# An antibody Fv against a bacterial DUF2789 domain-containing protein

A glutamine near the end of a helix is the most distinctive residue of this site on the bacterial DUF2789 domain-containing protein: three residues of the starting antibody hydrogen-bond to it through their backbones. All structures and binding effects described here are computed, and none is measured.

Target sequence: MELHNHSLATLFEQLGLASSQQEIESFIHRHSNELNRASELHQADFWNVGQATFLKEAKEDDANWAEVVDQLDALLRASHH

Starting design: VH: QVQLQESGPGLVKPSETLSLTCTVSGFSVSDYRLHWVRQAPGKGLEWLGVINGIGRTYYNTPFTSRLTISVDTSKNQFSLKLSSVTAADTAVYYCAREYDTSFDHWGQGTLVTVSS VL: EIVLTQSPDFQSVTPKEKVTITCRASQSVRDDLHWYQQKPDQSPKLLIKHASTLESGIPSRFSGSGSGTDFTLTINSLEAEDAATYYCQQNYDEPLTFGQGTKLEIK

A model of the two together, with the target as the first chain:
Amino acid sequence: MELHNHSLATLFEQLGLASSQQEIESFIHRHSNELNRASELHQADFWNVGQATFLKEAKEDDANWAEVVDQLDALLRASHH
Amino acid sequence: QVQLQESGPGLVKPSETLSLTCTVSGFSVSDYRLHWVRQAPGKGLEWLGVINGIGRTYYNTPFTSRLTISVDTSKNQFSLKLSSVTAADTAVYYCAREYDTSFDHWGQGTLVTVSS
Amino acid sequence: EIVLTQSPDFQSVTPKEKVTITCRASQSVRDDLHWYQQKPDQSPKLLIKHASTLESGIPSRFSGSGSGTDFTLTINSLEAEDAATYYCQQNYDEPLTFGQGTKLEIK
């Protein structure tokens, strides 16, 4: 459970995305093979401009958001084979 | 239940600062992107700006020198200040929550009239 | 800045007929295009999100289509309560922008 007020659900809310458990799982499944393994998370082409900007700034500006952003990055890069 | 409510003075004199507060319930101001939108009488909707959970703000180009959006997490509120107002700033002002990239909840709006 | 141009600006329509409103973006917004209904003296109400997804509680006579630059809101079998102003809105890039609005009246 989230020890701070930041979780995958609140990250998705900040990205302006639907944030139920089902919708988060569906997003990760849909995009897990679209992420370029050599690139930064915020550079993926499925983000809109505001989402990409938030991901970059959250990683740089706030340690608590950075942890959740890293969690999403790891989930998106995980193999599903 | 998610609610947003604007409050502030309905009348502001030219050259002064328009100041509004949006009080929210059913969610934390720190968890969502939160927007201000206005509508001049008989006109369309105009986006003013947004604040996000790390405190970053992005303003519509005409307002970058006059607009400040801020958050008070202890009161679960976010605010708008628009300096140096003129009659052109007369409008209904709305606060809105972004969810699923759209504005799913809006306040009822508050009319601000800029007049001598 | 992404300009959204709606057509028509105004339309007077007979009840039970089909209404089509278009929104054209000056550059691609992918599917980050949303539709709102605003009745007089009320705040806007979300109808359609992501170009085509009907918001919960909105009657099924409303539908949306399109992607990229050309989008359509359709009202099948118009009801008297649908008299309102309709706005499209993009959230692909800041500044966020709205179309100029389409006012529907019932004959």

Binder residues are marked HC (heavy chain) or LC (light chain) and numbered sequentially along each chain, not by an antibody scheme. CDR-H1 meets that glutamine, target Gln14, and its neighbour Glu13. CDR-H2 covers target Phe54 and Glu57, CDR-H3 follows the target loop from Gly16 to Ser19, and the LC sits by target Asp45 to Val49. Each variant is made from, and compared with, the best design so far, called the baseline.

## CDR-H2 and CDR-H3

The first variant combines HC I54R and HC T101F, and predicted affinity falls far below the baseline. HC Ile54 originally rests against target Phe54, Glu57, Ala58, Asp62 and Trp65, while HC Thr101 shares a backbone hydrogen bond with target Gly16. The variant has no reliable pose, and either larger side chain could be crowding the interface.

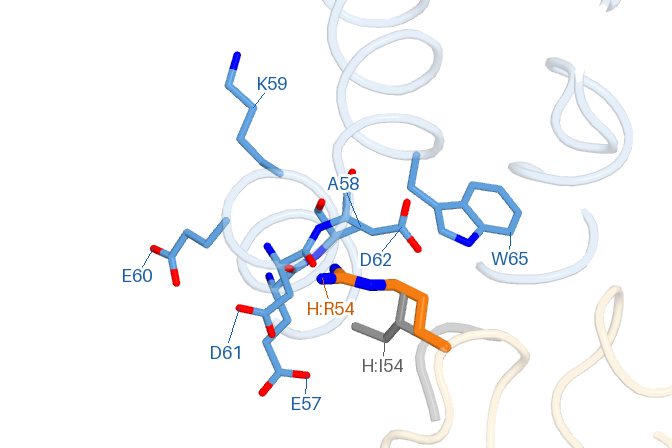
HC I54R is overlaid on the earlier pose near target Glu57, Asp62 and Trp65, with the old side chain gray, the new one orange and target residues blue. Here and below, any dashes link polar atoms that lie close in one sampled model; the text counts only contacts that most of the models share.

Once HC T101L is introduced alone, the predicted interaction weakens sharply. The binder again cannot be placed with confidence. Both leucine and phenylalanine are bulkier than threonine, which suggests little spare room where the backbone approaches target Gly16.

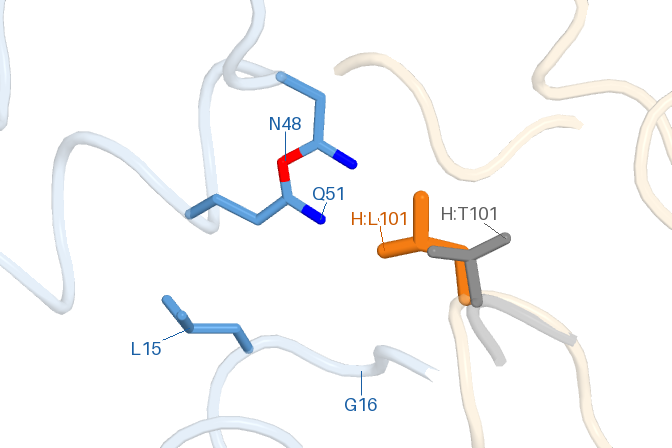
HC T101L is overlaid on the earlier pose near target Leu15, Gly16, Asn48 and Gln51.

## CDR-H1 and CDR-H2 along the helices

With HC Y32Q and LC D93I, the modelled association seems to deteriorate. In the baseline, HC Tyr32 lies against target Glu13 and hydrogen-bonds to it, and LC Asp93 touches target Val49. No dependable pose emerges, and the two effects cannot be separated.

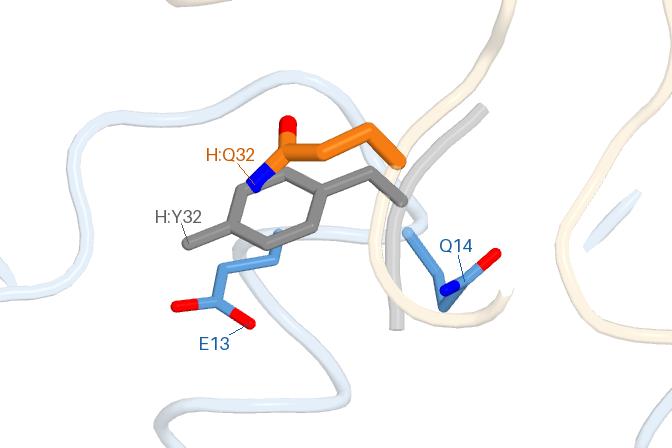
HC Y32Q is shown with target Glu13 and Gln14.

The binding prediction for HC D31Y is essentially no change. Tyrosine removes a negative charge near target Glu13, keeps backbone bonding to Gln14 and adds packing against Thr10 and Trp65. These contacts look favorable but bring no clear benefit, so the edit is not kept.

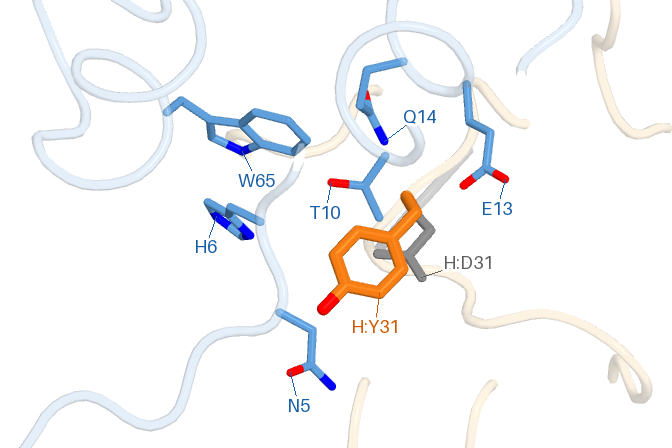
HC D31Y is shown with target Thr10, Glu13, Gln14 and Trp65.

Owing to HC R33T and HC G53Y together, the predicted complex weakens greatly and its pose becomes uncertain. Both original residues meet target Gln14, HC Arg33 by packing and HC Gly53 through its backbone. A ring may not fit in the glycine's place, though shortening the arginine could also matter.

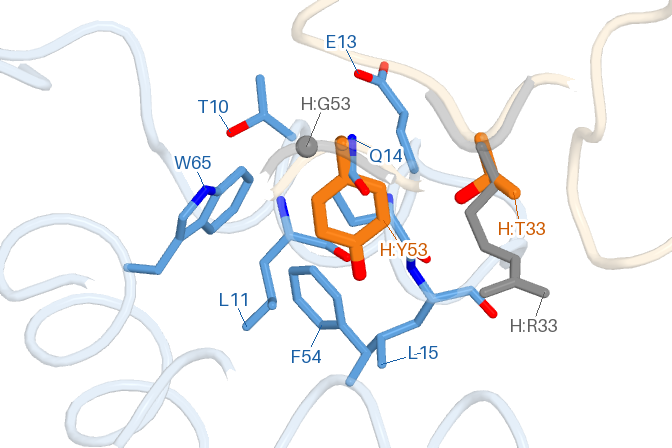
HC G53Y and HC R33T are overlaid on the earlier pose near target Gln14, Phe54 and Trp65.

The variant carrying only HC Y32R has lower predicted affinity than the baseline. Arginine might seem a natural partner for target Glu13, yet no trustworthy pose results. The tyrosine's packing may be worth more here than an opposite charge.

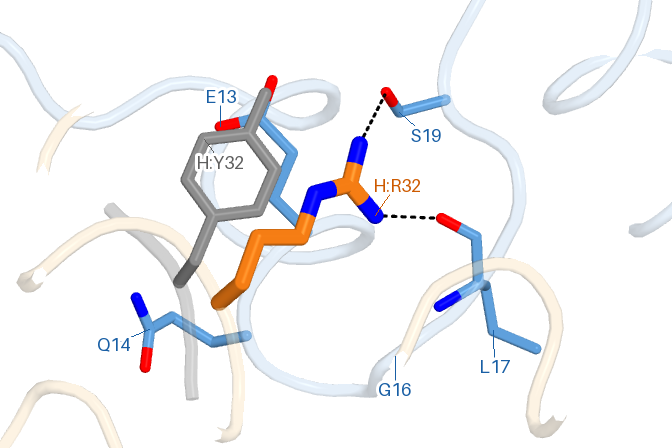
HC Y32R is shown with target Glu13, Gln14 and Gly16.

Once HC S30I and HC R56Y are introduced, the computed interaction weakens severely, leaving no settled pose. In the baseline, HC Ser30 bonds to target Gln14 through its backbone, and HC Arg56 forms salt bridges with target Glu57 and Asp61. Tyrosine cannot replace those bridges, a plausible cause that this pair does not isolate.

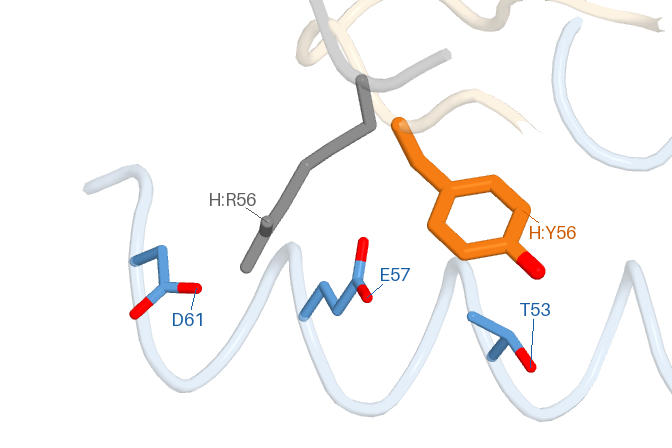
HC R56Y is shown with target Thr53, Glu57 and Asp61.

## The LC edge and CDR-H2

With LC Y92R, the modelled association seems to improve, and this variant becomes the baseline. Tyrosine packs against target Asn48, whereas arginine hydrogen-bonds to the backbone of target Asp45 and Trp47. The main-chain bond to target Val49 survives. Arginine's long reach and several hydrogen-bond donors probably suit this loop's carbonyls.

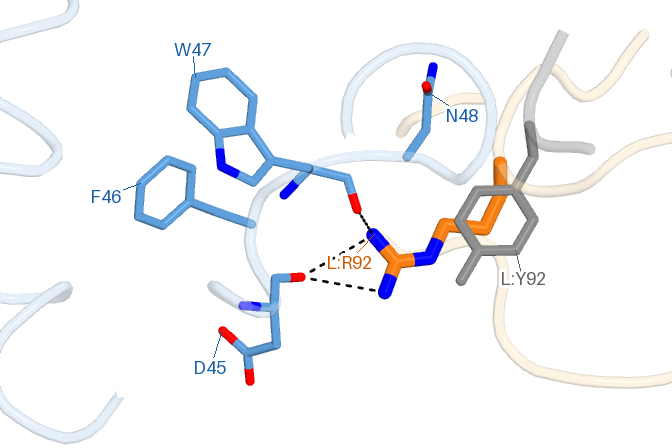
LC Y92R is shown with target Asp45, Phe46, Trp47 and Asn48.

The binding prediction for HC G53A with LC D93N is a loss. The alanine keeps the backbone bond to target Gln14 and adds packing against Gln14 and Trp65, while the asparagine still touches target Val49. The contacts do not explain the decline, although glycine may allow a backbone shape that alanine strains.

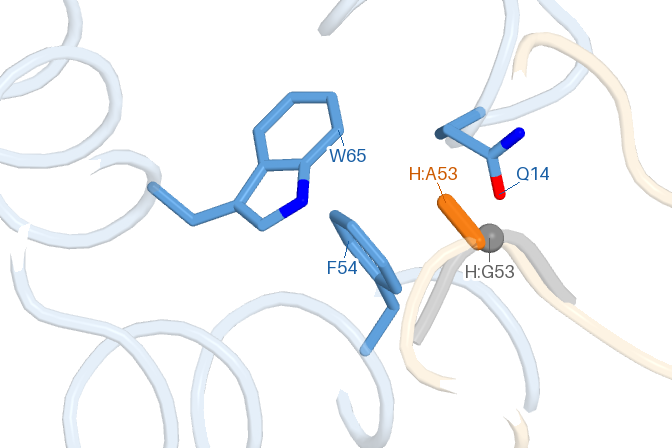
HC G53A is shown with target Gln14, Phe54 and Trp65.

Owing to HC I54N and LC R92Y, the modelled complex weakens. The isoleucine's packing against target Phe54 and Glu57 gives way to glancing contacts from a polar asparagine. The restored tyrosine gives up the bonds to target Asp45 and Trp47. Because that reversal undoes an earlier gain, the asparagine's own cost is unclear.

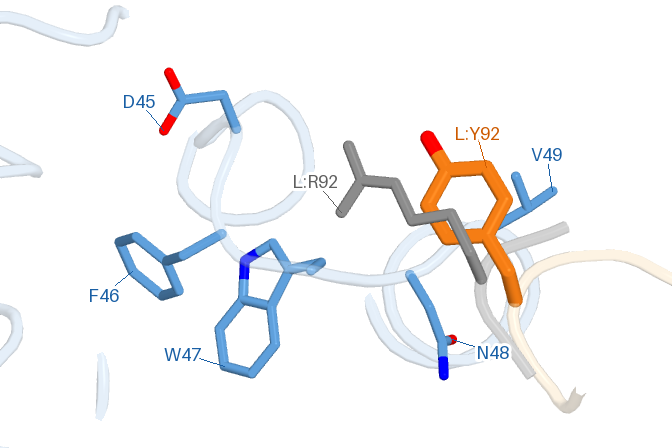
LC R92Y is shown with target Asp45, Trp47, Asn48 and Val49.

The variant with LC D32N and LC D93G has higher predicted affinity, and both edits enter the baseline. LC position 32 only grazes target Asn48 before and after, and the glycine loses most of the contact with target Val49. No new contact accounts for the gain, but removing two negative charges may help against this acidic target.

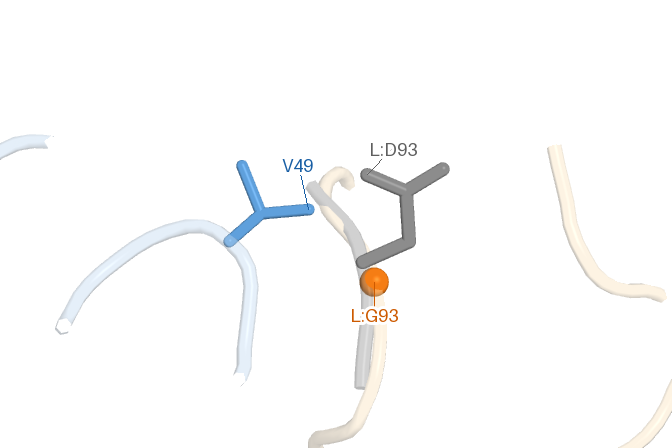
LC D93G is shown with target Val49.

## CDR-H3 and CDR-L3

Once HC Y99D and HC D100P are introduced, the predicted interaction weakens drastically, with no credible pose. Both original residues lie against target Ala18, with HC Tyr99 bonding to the backbone of target Ser19 and HC Asp100 to that of target Gly16. Proline constrains the loop and lacks an amide hydrogen, while aspartate replaces a ring with a charge, so either could disrupt the fit.

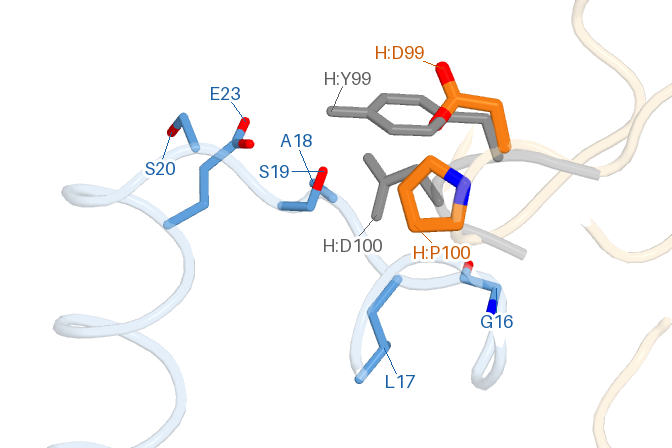
HC D100P and HC Y99D are overlaid on the earlier pose near target Gly16, Ala18 and Ser19.

With LC E94F, the computed association seems to hold. Either side chain packs against target Val49. Elsewhere, HC Arg33 gains contacts with target Gln14, Leu15 and Gly50, while HC Asp31 loses its bond to target Gln14 and HC Tyr32 leaves target Glu13. These shifts may cancel, and the baseline stands.

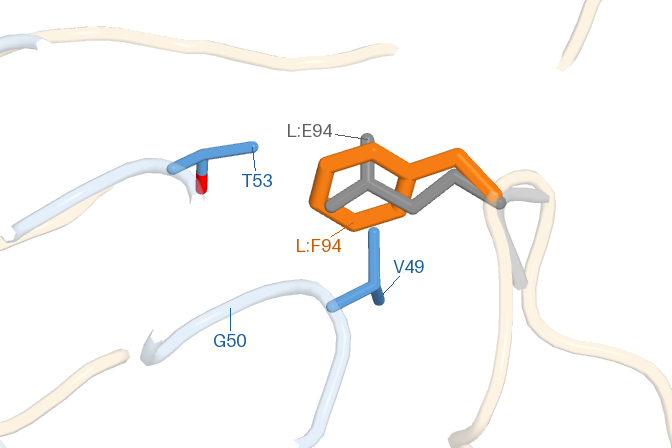
LC E94F is shown near target Val49, Gly50 and Thr53, with the old binder overlaid on the new pose.

## The HC contacts around target Glu13, Phe54 and Ala18

The binding prediction for HC Y32M is no appreciable change, and tyrosine stays. Methionine keeps the packing against target Glu13 without the hydrogen bond, while HC Ile54 loses contact with target Glu57. Set beside the glutamine and arginine variants, this suggests that a largely nonpolar side chain matters more here than the bond.

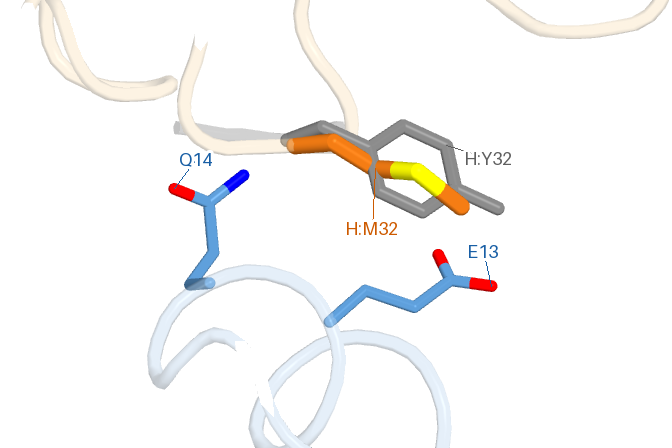
HC Y32M is shown with target Glu13 and Gln14.

Owing to HC D31H and HC I54V, the predicted complex strengthens, and both edits carry forward. Histidine turns a like-charge encounter with target Glu13 into a hydrogen bond and keeps the backbone bond to Gln14. Valine still packs against target Phe54 but not Glu57, and LC Arg30 loses its bond to the backbone of target Asp45. Relief of repulsion is plausible, but HC D31Y removes the same charge without benefit, so the new bond or the valine may be needed.

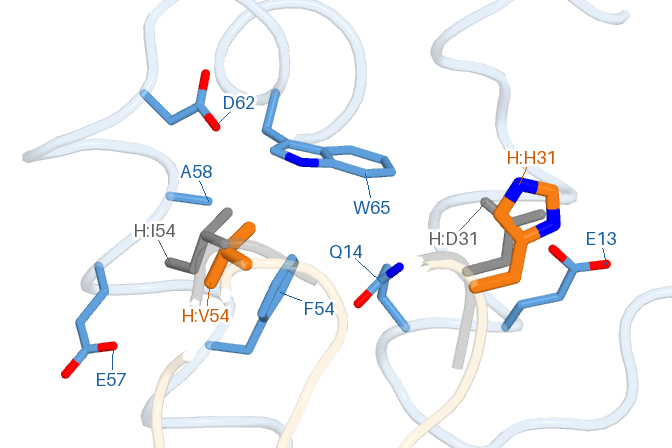
HC I54V and HC D31H are shown with target Glu13, Gln14, Phe54 and Glu57.

The variant with HC N52G and HC Y58F roughly matches the baseline in predicted affinity and is not kept. HC position 52 makes only marginal contact either way. Phenylalanine loses the tyrosine's bond to target Glu57 and its packing against Thr53. The HC His31 bond to target Gln14 and the HC Val54 contact with target Phe54 also disappear, leaving the tolerance unexplained.

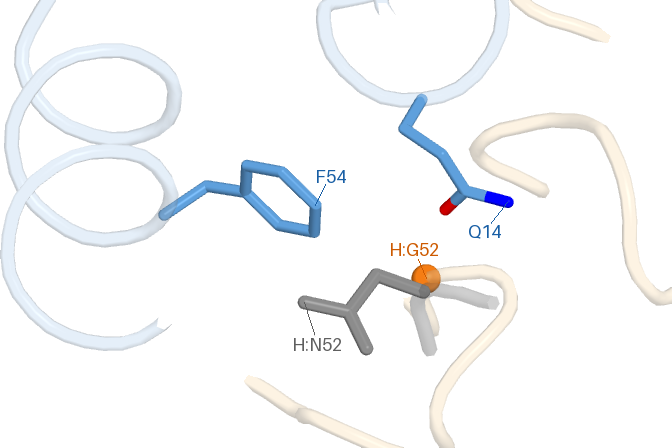
HC N52G is shown with target Gln14 and Phe54.

Once HC D100N is introduced, the modelled interaction weakens greatly. Asparagine keeps the backbone bond to target Gly16 and the packing against Ala18, and even adds a bond to the Ala18 backbone. However, HC Tyr99 loses its bond to target Ser19. The aspartate may help hold CDR-H3 in shape, though the contacts hardly account for so large a loss.

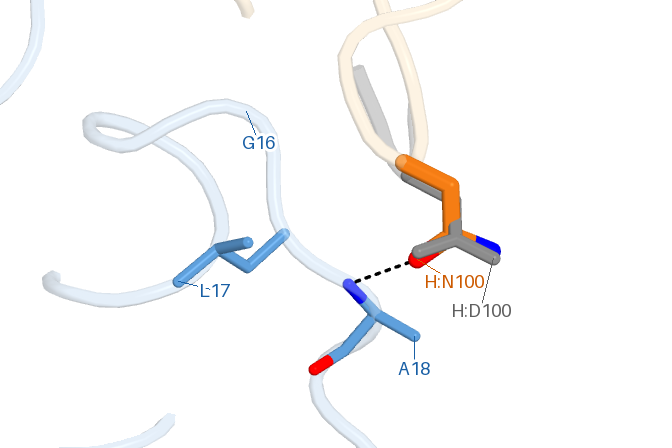
HC D100N is shown with target Gly16, Leu17 and Ala18.

## The whole interface

The best design carries HC D31H, HC I54V, LC D32N, LC Y92R and LC D93G. It is predicted to bind far better than the start, with moderate confidence in the modelled interface.

Final design: VH: QVQLQESGPGLVKPSETLSLTCTVSGFSVSHYRLHWVRQAPGKGLEWLGVINGVGRTYYNTPFTSRLTISVDTSKNQFSLKLSSVTAADTAVYYCAREYDTSFDHWGQGTLVTVSS VL: EIVLTQSPDFQSVTPKEKVTITCRASQSVRDNLHWYQQKPDQSPKLLIKHASTLESGIPSRFSGSGSGTDFTLTINSLEAEDAATYYCQQNRGEPLTFGQGTKLEIK

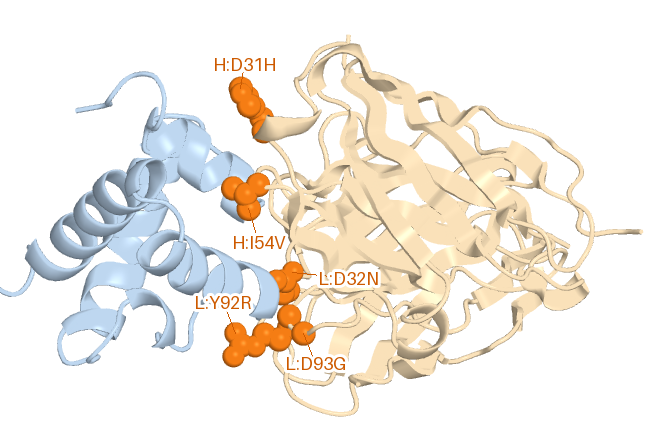
The final complex is shown with the target pale blue, the binder pale orange and side chains that differ from the start as orange spheres.

The predictions favor a binder that keeps its backbone close to target Gln14 and Gly16. That means retaining HC Gly53, an aromatic HC Tyr99, a charged HC Asp100 and a compact HC Thr101, with the last two supported by single edits. Packing appears to suit a largely nonpolar residue at HC position 32, against target Glu13, and a modest aliphatic one at HC position 54, against target Phe54.

Around these contacts, the predictions favor donors and positive charges: HC His31 for target Glu13, HC Arg56 for target Glu57 and Asp61, and LC Arg92 for the backbone of target Asp45 and Trp47. In the final model, LC Arg30 and LC Arg92 both form salt bridges with target Asp45. Neutral LC Asn32 and LC Gly93 are favored as a pair.

The edits to avoid are those that add bulk at HC position 101, and probably at HC positions 53 and 54, or that rely on charge alone. HC Y32R and HC D100N both make the binder less negative toward an acidic target, yet both lower predicted affinity.